Designing a minibinder against chorismate pyruvate-lyase

The target is chorismate pyruvate-lyase from Escherichia coli.

Target sequence: MSHPALTQLRALRYCKEIPALDPQLLDWLLLEDSMTKRFEQQGKTVSVTMIREGFVEQNEIPEELPLLPKESRYWLREILLCADGEPWLAGRTVVPVSTLSGPELALQKLGKTPLGRYLFTSSTLTRDFIEIGRDAGLWGRRSRLRLSGKPLLLTELFLPASPLY

Starting binder sequence: MSYAEVLPRLPGETYQQAQLRLFRAYRILFAERRAAGRSPSRTLDERLVREAMRLAQDIATPAGQRRARRAVRRERRR

Backbone model:
Amino acid sequence: MSHPALTQLRALRYCKEIPALDPQLLDWLLLEDSMTKRFEQQGKTVSVTMIREGFVEQNEIPEELPLLPKESRYWLREILLCADGEPWLAGRTVVPVSTLSGPELALQKLGKTPLGRYLFTSSTLTRDFIEIGRDAGLWGRRSRLRLSGKPLLLTELFLPASPLY
Amino acid sequence: MSYAEVLPRLPGETYQQAQLRLFRAYRILFAERRAAGRSPSRTLDERLVREAMRLAQDIATPAGQRRARRAVRRERRR
Repeated sequence: MSHPALTQLRALRYCKEIPALDPQLLDWLLLEDSMTKRFEQQGKTVSVTMIREGFVEQNEIPEELPLLPKESRYWLREILLCADGEPWLAGRTVVPVSTLSGPELALQKLGKTPLGRYLFTSSTLTRDFIEIGRDAGLWGRRSRLRLSGKPLLLTELFLPASPLY
Repeated sequence: MSYAEVLPRLPGETYQQAQLRLFRAYRILFAERRAAGRSPSRTLDERLVREAMRLAQDIATPAGQRRARRAVRRERRR
């Protein structure tokens, strides 16, 4: 059963140019630090609601496949990041199996630990791009991130209760 | 759209890399305005775009790098 926020996240349409948006909105969309930390800076307690997690094949990730190495299996993680129990962000992470090696095996064991706590404690993190997207009045973004040069794709949809609206 | 406002790419830089460099320049400007107690403009006007483009072109210089590090430190202290 698909959660509606994840369905909408997967419907995001991405801009090739910088949108003509107010600077406060861009400050959220262009964040390259922990989103968990950003939510905490709003005075909130952050928690994760797990939607689904597990191995998937190429036919379950058509949106991400063109941006990742072609492999037979990927680790999929779909969550809601909640501020005082209210969903502010839907997150979808796709990790090629070849990325799940060495320290990055921990990505499978995050559970309810926010992904940002893992990512932003790693000294090997780099980011290839940020793409800004929109669907039905909601904003989102995606990035290919690298840990020790190994790629993963993170897609985020900012939900109506978040401070962006 | 004005092509005069398109960020020139550095040698060997892809479009995605140039765009990320410009996004990082916006982040620095936003952090500086917050540290100075200024509210951001409600629109991304032509002046702010030009300032971000200049910063993005200067980012490899020692002065631009010092400015970027100061802005990041101020943001993280808040």

Every structure and change in binding described here comes from computation, and none has been confirmed by measurement.

Are the binder mutations Q19F and F30R expected to increase affinity for the target? No; a large decrease is expected, with no reliable binding position. In the starting binder's first helix, Gln19 hydrogen-bonds to the backbone of target Lys16, and Phe30 rests against target Pro23, Leu26 and Asp27. Phenylalanine cannot make that bond, and arginine probably suits the largely nonpolar patch poorly, so either mutation could be responsible.

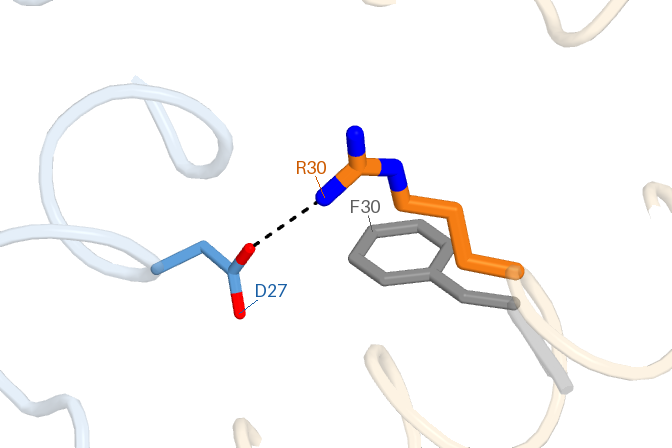
F30R near target Asp27, with the old binder overlaid on the new pose, the old side chain gray, the new one orange and the target residue blue. In every panel, a dashed line is a polar contact in that particular model; a bond that most other predictions lack is treated as absent in the text.

Is the design with F23Y, F30R and S41G predicted to bind better than, worse than or the same as the starting binder? Far worse, and its placement is uncertain. Binder Phe23 sits among target Ile18, Leu30, Ile130 and Ile132, where tyrosine's hydroxyl may be costly to bury. The binder also loses the Phe30 ring and the marginal loop contacts of Ser41, so the cause is not isolated.

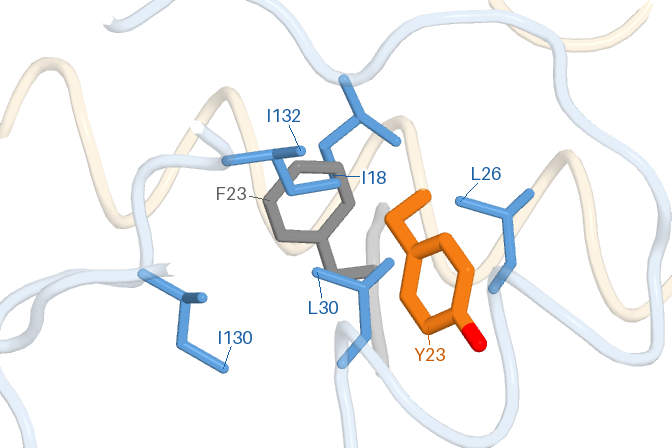
F23Y among target Ile18, Leu26, Leu30, Ile130 and Ile132.

Is the binder improved by A4I and T43K? It appears so in the prediction, and this design becomes the current lead. In the binder's opening loop, Ala4 has no lasting contact, whereas the larger Ile4 reaches target Glu17. Binder Lys43, like the threonine it replaces, only grazes target Leu21 and Pro23. Binder Tyr26 also gains contact with target Leu26 and Leu30, and the added packing may outweigh losses elsewhere.

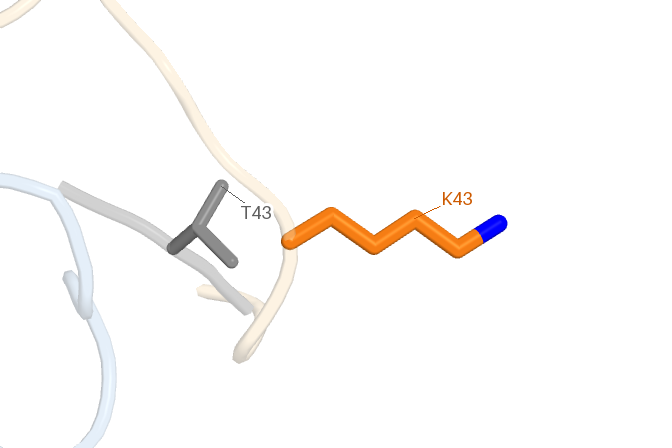
T43K, with the old binder overlaid on the new pose and no target residue close enough to draw.

Is the binder worse than the current lead after Y3P and S41G? Yes, it is predicted to bind worse. Binder Tyr3 lies against target Ala20 and Leu21, contacts that proline gives up. Binder Ser41 now makes a backbone hydrogen bond with target Gln24, which disappears with glycine, perhaps because the loop is more flexible. The two effects cannot be separated here.

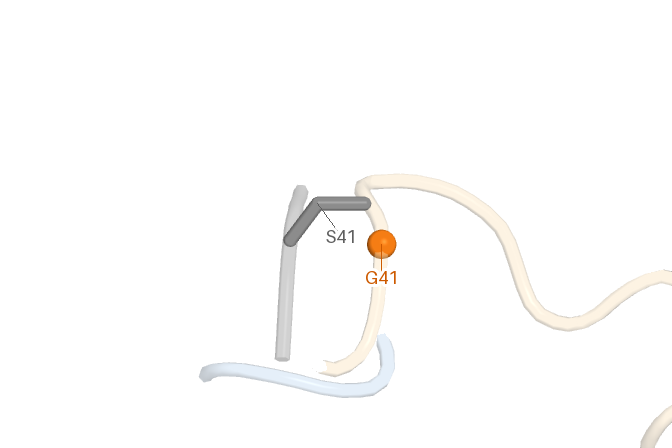
S41G, with no target residue close enough to draw.

Are Q19N and S41G expected to increase affinity? No; little change is expected, and the current lead stays. Binder Gln19 only brushes the target in the lead, while the shorter Asn19 hydrogen-bonds to the backbone of target Lys16 and meets Ile18. Binder Gly41 again lacks the bond to target Gln24, so a gain and a loss may cancel.

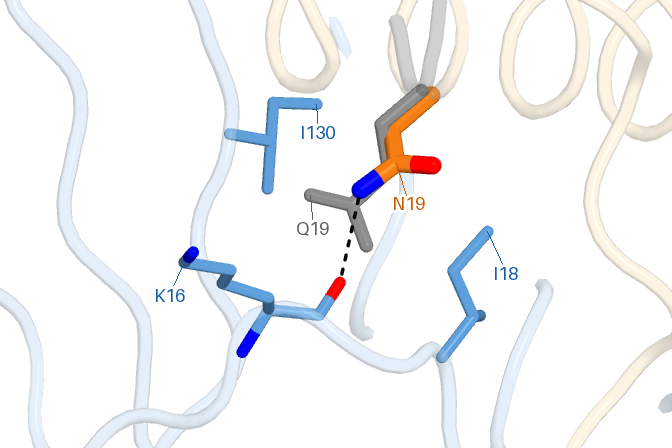
Q19N beside target Lys16, Ile18 and Ile130.

Is the design with F23L and S41N better than, worse than or the same as the current lead? Far worse in predicted binding, with no dependable bound arrangement. Leucine keeps binder position 23 nonpolar but may fit the target's hydrophobic cluster less well than the flat ring. Asparagine at binder position 41 might also disturb the backbone bond to target Gln24.

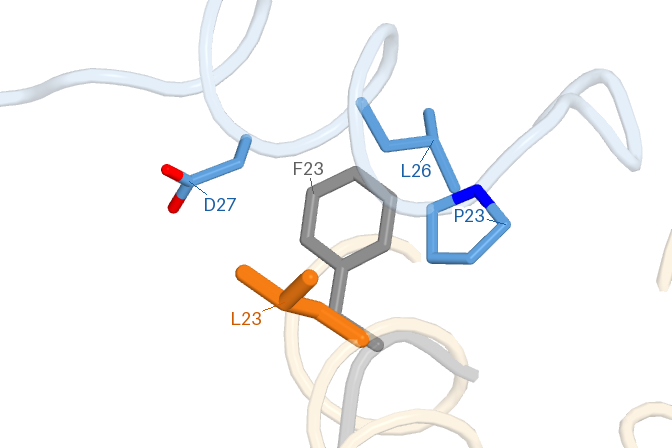
F23L near target Pro23, Leu26 and Asp27, with the old binder overlaid on the new pose.

Is the binder improved by R27V and E46V? It appears not; predicted binding worsens sharply, and the complex becomes uncertain. Binder Arg27 lies along target Leu30 and forms a salt bridge with target Glu32. Valine has neither that reach nor that charge, making R27V the likelier cause, although Glu46, in the binder's second helix and without lasting target contact, could matter for folding.

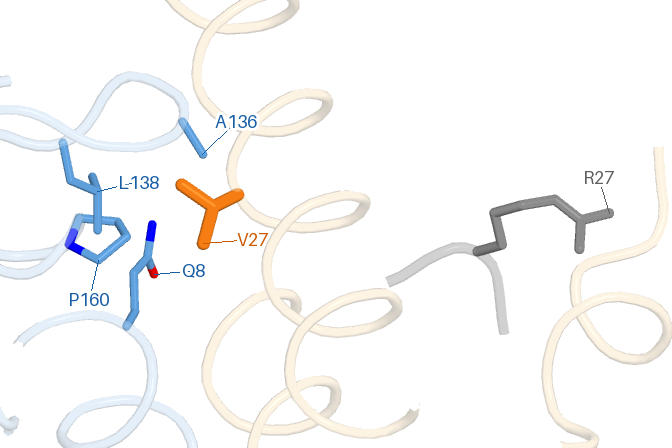
R27V near target Gln8, Ala136, Leu138 and Pro160, with the old binder overlaid on the new pose.

Is the binder worse than the current lead after F30R and R78S? Yes, it is predicted to bind far worse and cannot be placed reliably. The binder's terminal Arg78 only skims target Gln41, so suspicion falls mainly on replacing the Phe30 ring, which covers target Pro23 and Leu26, with a flexible, charged side chain.

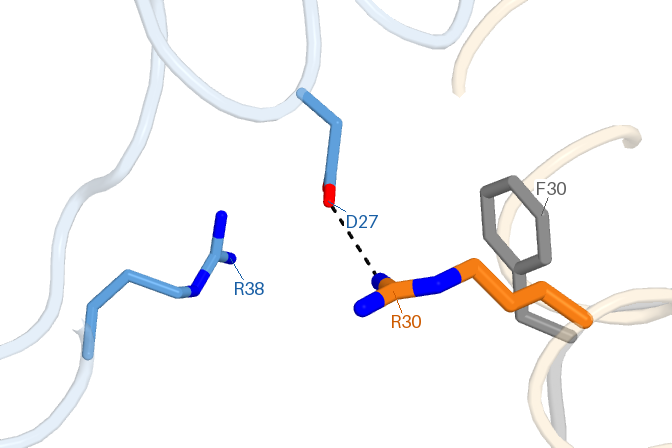
F30R near target Asp27 and Arg38, with the old binder overlaid on the new pose.

Are Q16K and R42Y expected to increase affinity? No; a large decrease is expected, with no trustworthy bound structure. Binder Gln16 contacts target Phe129 and hydrogen-bonds to Glu131, while binder loop residue Arg42 hydrogen-bonds to target Gln24 and the backbone of Leu164 and Pro163. Lysine may not match glutamine's geometry, and tyrosine probably cannot replace arginine's spread of hydrogen-bond donors.

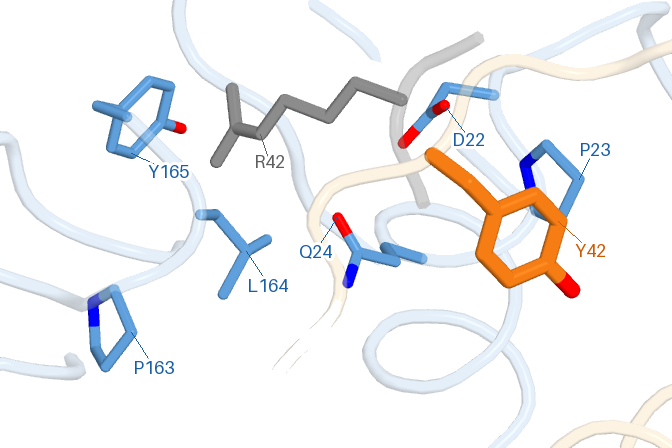
R42Y beside target Asp22, Pro23, Gln24, Pro163, Leu164 and Tyr165.

Is the design with Q19N, F23V and I59L predicted to bind better than, worse than or the same as the current lead? Better, and all three mutations are carried forward. Binder Asn19 meets target Phe129 and hydrogen-bonds to the backbone of Ile130, where glutamine made only glancing contact. Binder Val23 keeps target Leu30 and Ile130, gives up Ile18 and Ile132, and adds Glu32. Binder position 59 stays out of contact. The smaller side chains may let the helix settle more favorably, but no single mutation can be credited.

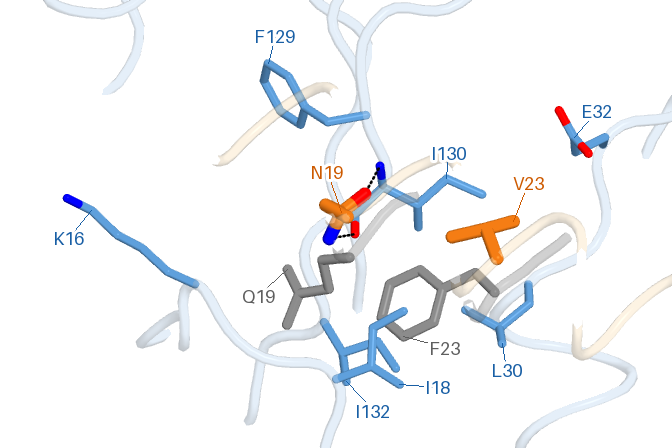
F23V and Q19N with target Lys16, Ile18, Leu30, Glu32, Phe129, Ile130 and Ile132.

Is the binder improved by Y3P and A60R? It appears so, though the predicted gain is slight, and this design becomes the current lead. Binder Pro3 gives up tyrosine's packing and backbone hydrogen bond with target Ala20, and binder loop position 60 has no lasting contact before or after. These local changes do not explain the gain, though elsewhere binder Asn19 shifts to target Lys16 and Ile18.

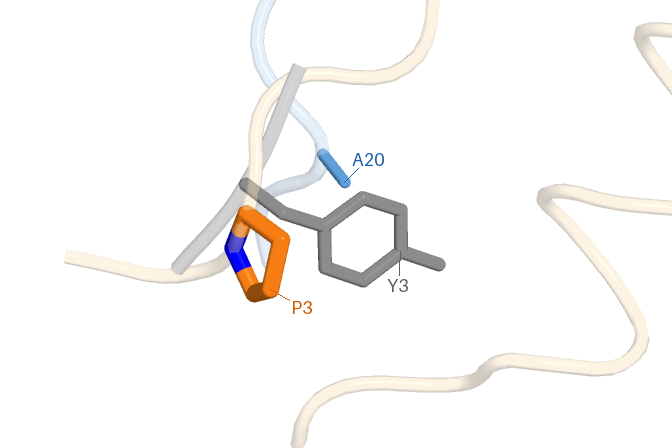
Y3P near target Ala20.

Is the binder worse than the current lead after V23I and D45I? Yes, its modelled binding is far worse, with no clear binding position. Binder Val23 fits against target Ile18, Leu30, Glu32 and Ile130, and binder loop residue Asp45 touches target Pro23. Size alone is a weak explanation, since phenylalanine was accommodated at 23 earlier. Isoleucine's shape may fit poorly there, or D45I may unsettle the loop.

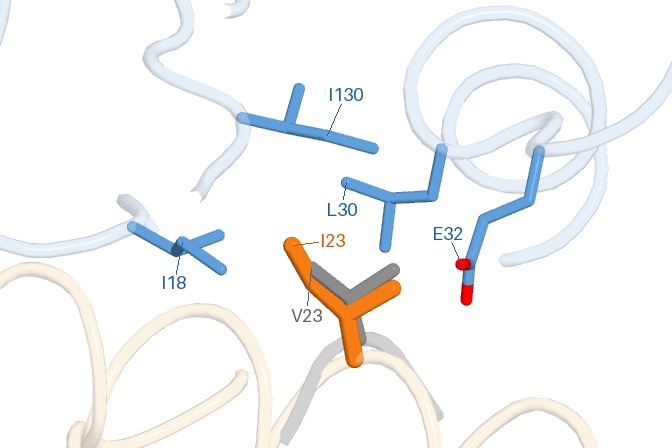
V23I among target Ile18, Leu30, Glu32 and Ile130.

Are P40L and S41G expected to increase affinity? No; a decrease is expected. Binder Pro40 rests on target Pro23 and Gln24, whereas leucine contacts target Asp27 instead. Binder Gly41 loses serine's backbone bond to target Gln24. Removing a rigid proline and adding a flexible glycine probably loosens this loop.

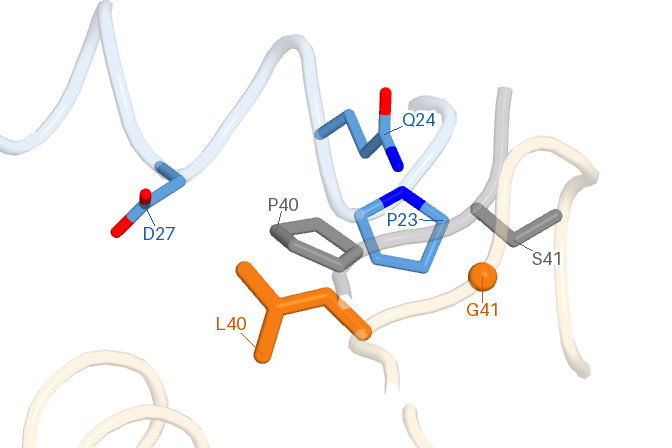
P40L and S41G beside target Pro23, Gln24 and Asp27.

Is the design with I28V and E46P better than, worse than or the same as the current lead? About the same in predicted binding, so it is not kept. These positions, in the binder's first and second helices, make no lasting target contact before or after. Proline may be tolerated because position 46 lies at the start of its helix, where it causes little disruption.

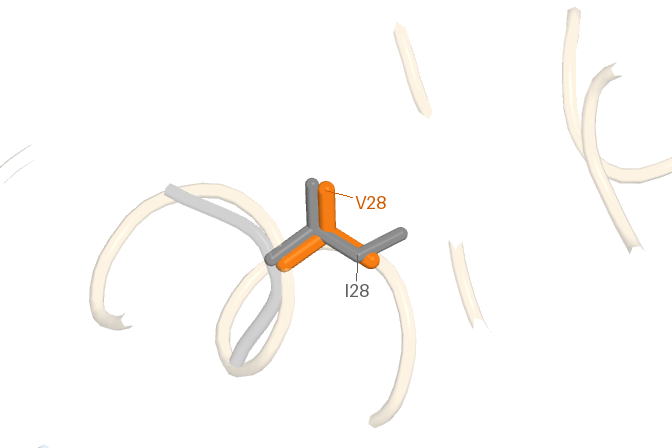
I28V, with no target residue close enough to draw.

Is the binder improved by E5D and T14D? It appears not; predicted binding worsens. Neither binder loop residue holds the target in the lead. Afterward, binder Asp5 only grazes target Glu17, Ile18 and Ala20, and Asp14 stays out of contact. Binder Val6 loses its packing against target Glu17, and repulsion between the nearby acids is possible, but the contacts give no firm explanation.

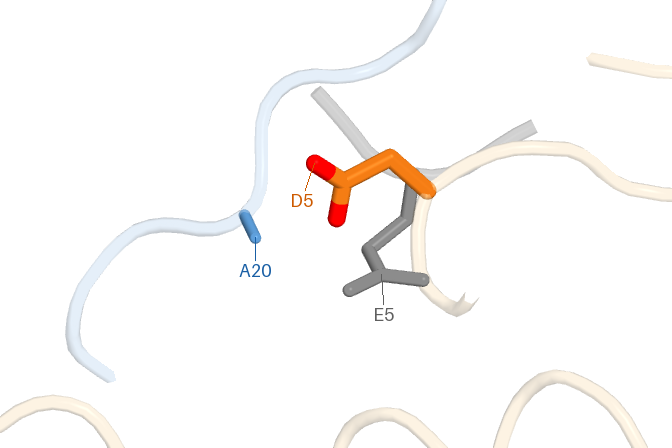
E5D near target Ala20.

Is the binder worse than the current lead after F30E and R33V? Yes, it is predicted to bind far worse, and its placement is unreliable. Glutamate replaces binder Phe30 with a negative charge where the ring met nonpolar target Pro23 and Leu26 and acidic Asp27. That mismatch probably matters more than losing binder Arg33, which hardly reaches target Pro23.

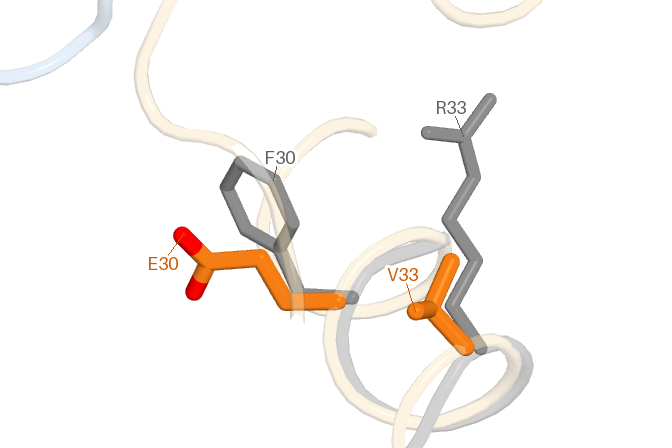
F30E and R33V, with the old binder overlaid on the new pose and no target residue close enough to draw.

Are I4A, V6Y and F30L expected to increase affinity? No; a large decrease is expected, without a well-defined complex. Binder Ile4 no longer has a lasting contact in the lead, while Val6 rests against target Glu17, where tyrosine may be too bulky. Leucine keeps binder position 30 nonpolar, hinting that the ring's shape matters too, although the accompanying mutations leave this open.

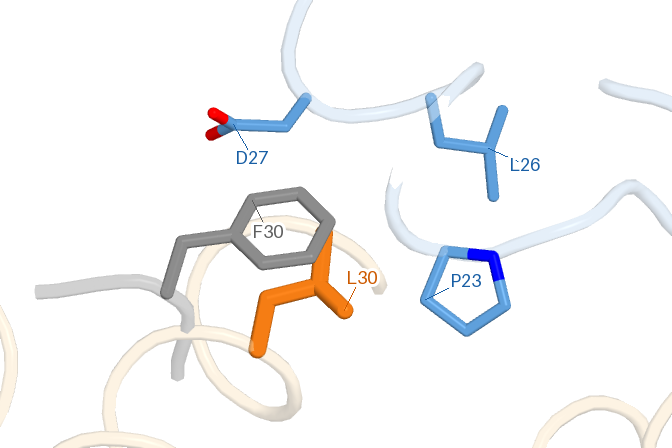
F30L beside target Pro23, Leu26 and Asp27.

The best design overall carries Y3P, A4I, Q19N, F23V, T43K, I59L and A60R. It is predicted to bind far better than the starting binder, with a confidently modelled interface.

Final binder sequence: MSPIEVLPRLPGETYQQANLRLVRAYRILFAERRAAGRSPSRKLDERLVREAMRLAQDLRTPAGQRRARRAVRRERRR

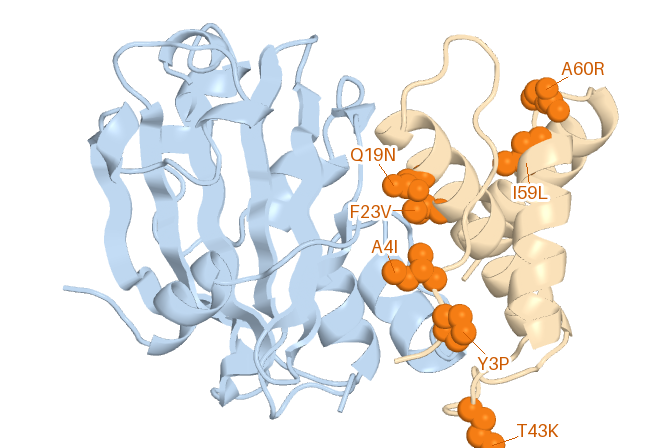
The whole final complex, with the target pale blue, the binder pale orange and the side chains that differ from the start as orange spheres.

The predictions favor a binder whose first helix lays nonpolar side chains across the target: Val23 against target Ile18, Leu30 and Ile130, Tyr26 against target Leu26 and Leu30, and Phe30 against target Pro23 and Leu26. Polar contacts border this strip. Binder Gln16 and Asn19 hydrogen-bond to target Glu131 and the Lys16 backbone, binder Arg24 and Arg27 pair with target Glu32, and binder Arg34 pairs with target Asp27. The binder's Pro40, Ser41 and Arg42 form a loop that holds target Pro23 and Gln24.

Because mutations always come in combination, advice on single positions remains an inference. The predictions favor the compact Asn19 and Val23 together, a positive charge at binder position 27 and phenylalanine at 30. They disfavor designs with arginine, glutamate or leucine at 30, or with tyrosine, leucine or isoleucine at 23, as well as those that replace both Gln16 and Arg42 or loosen the loop at Pro40 and Ser41.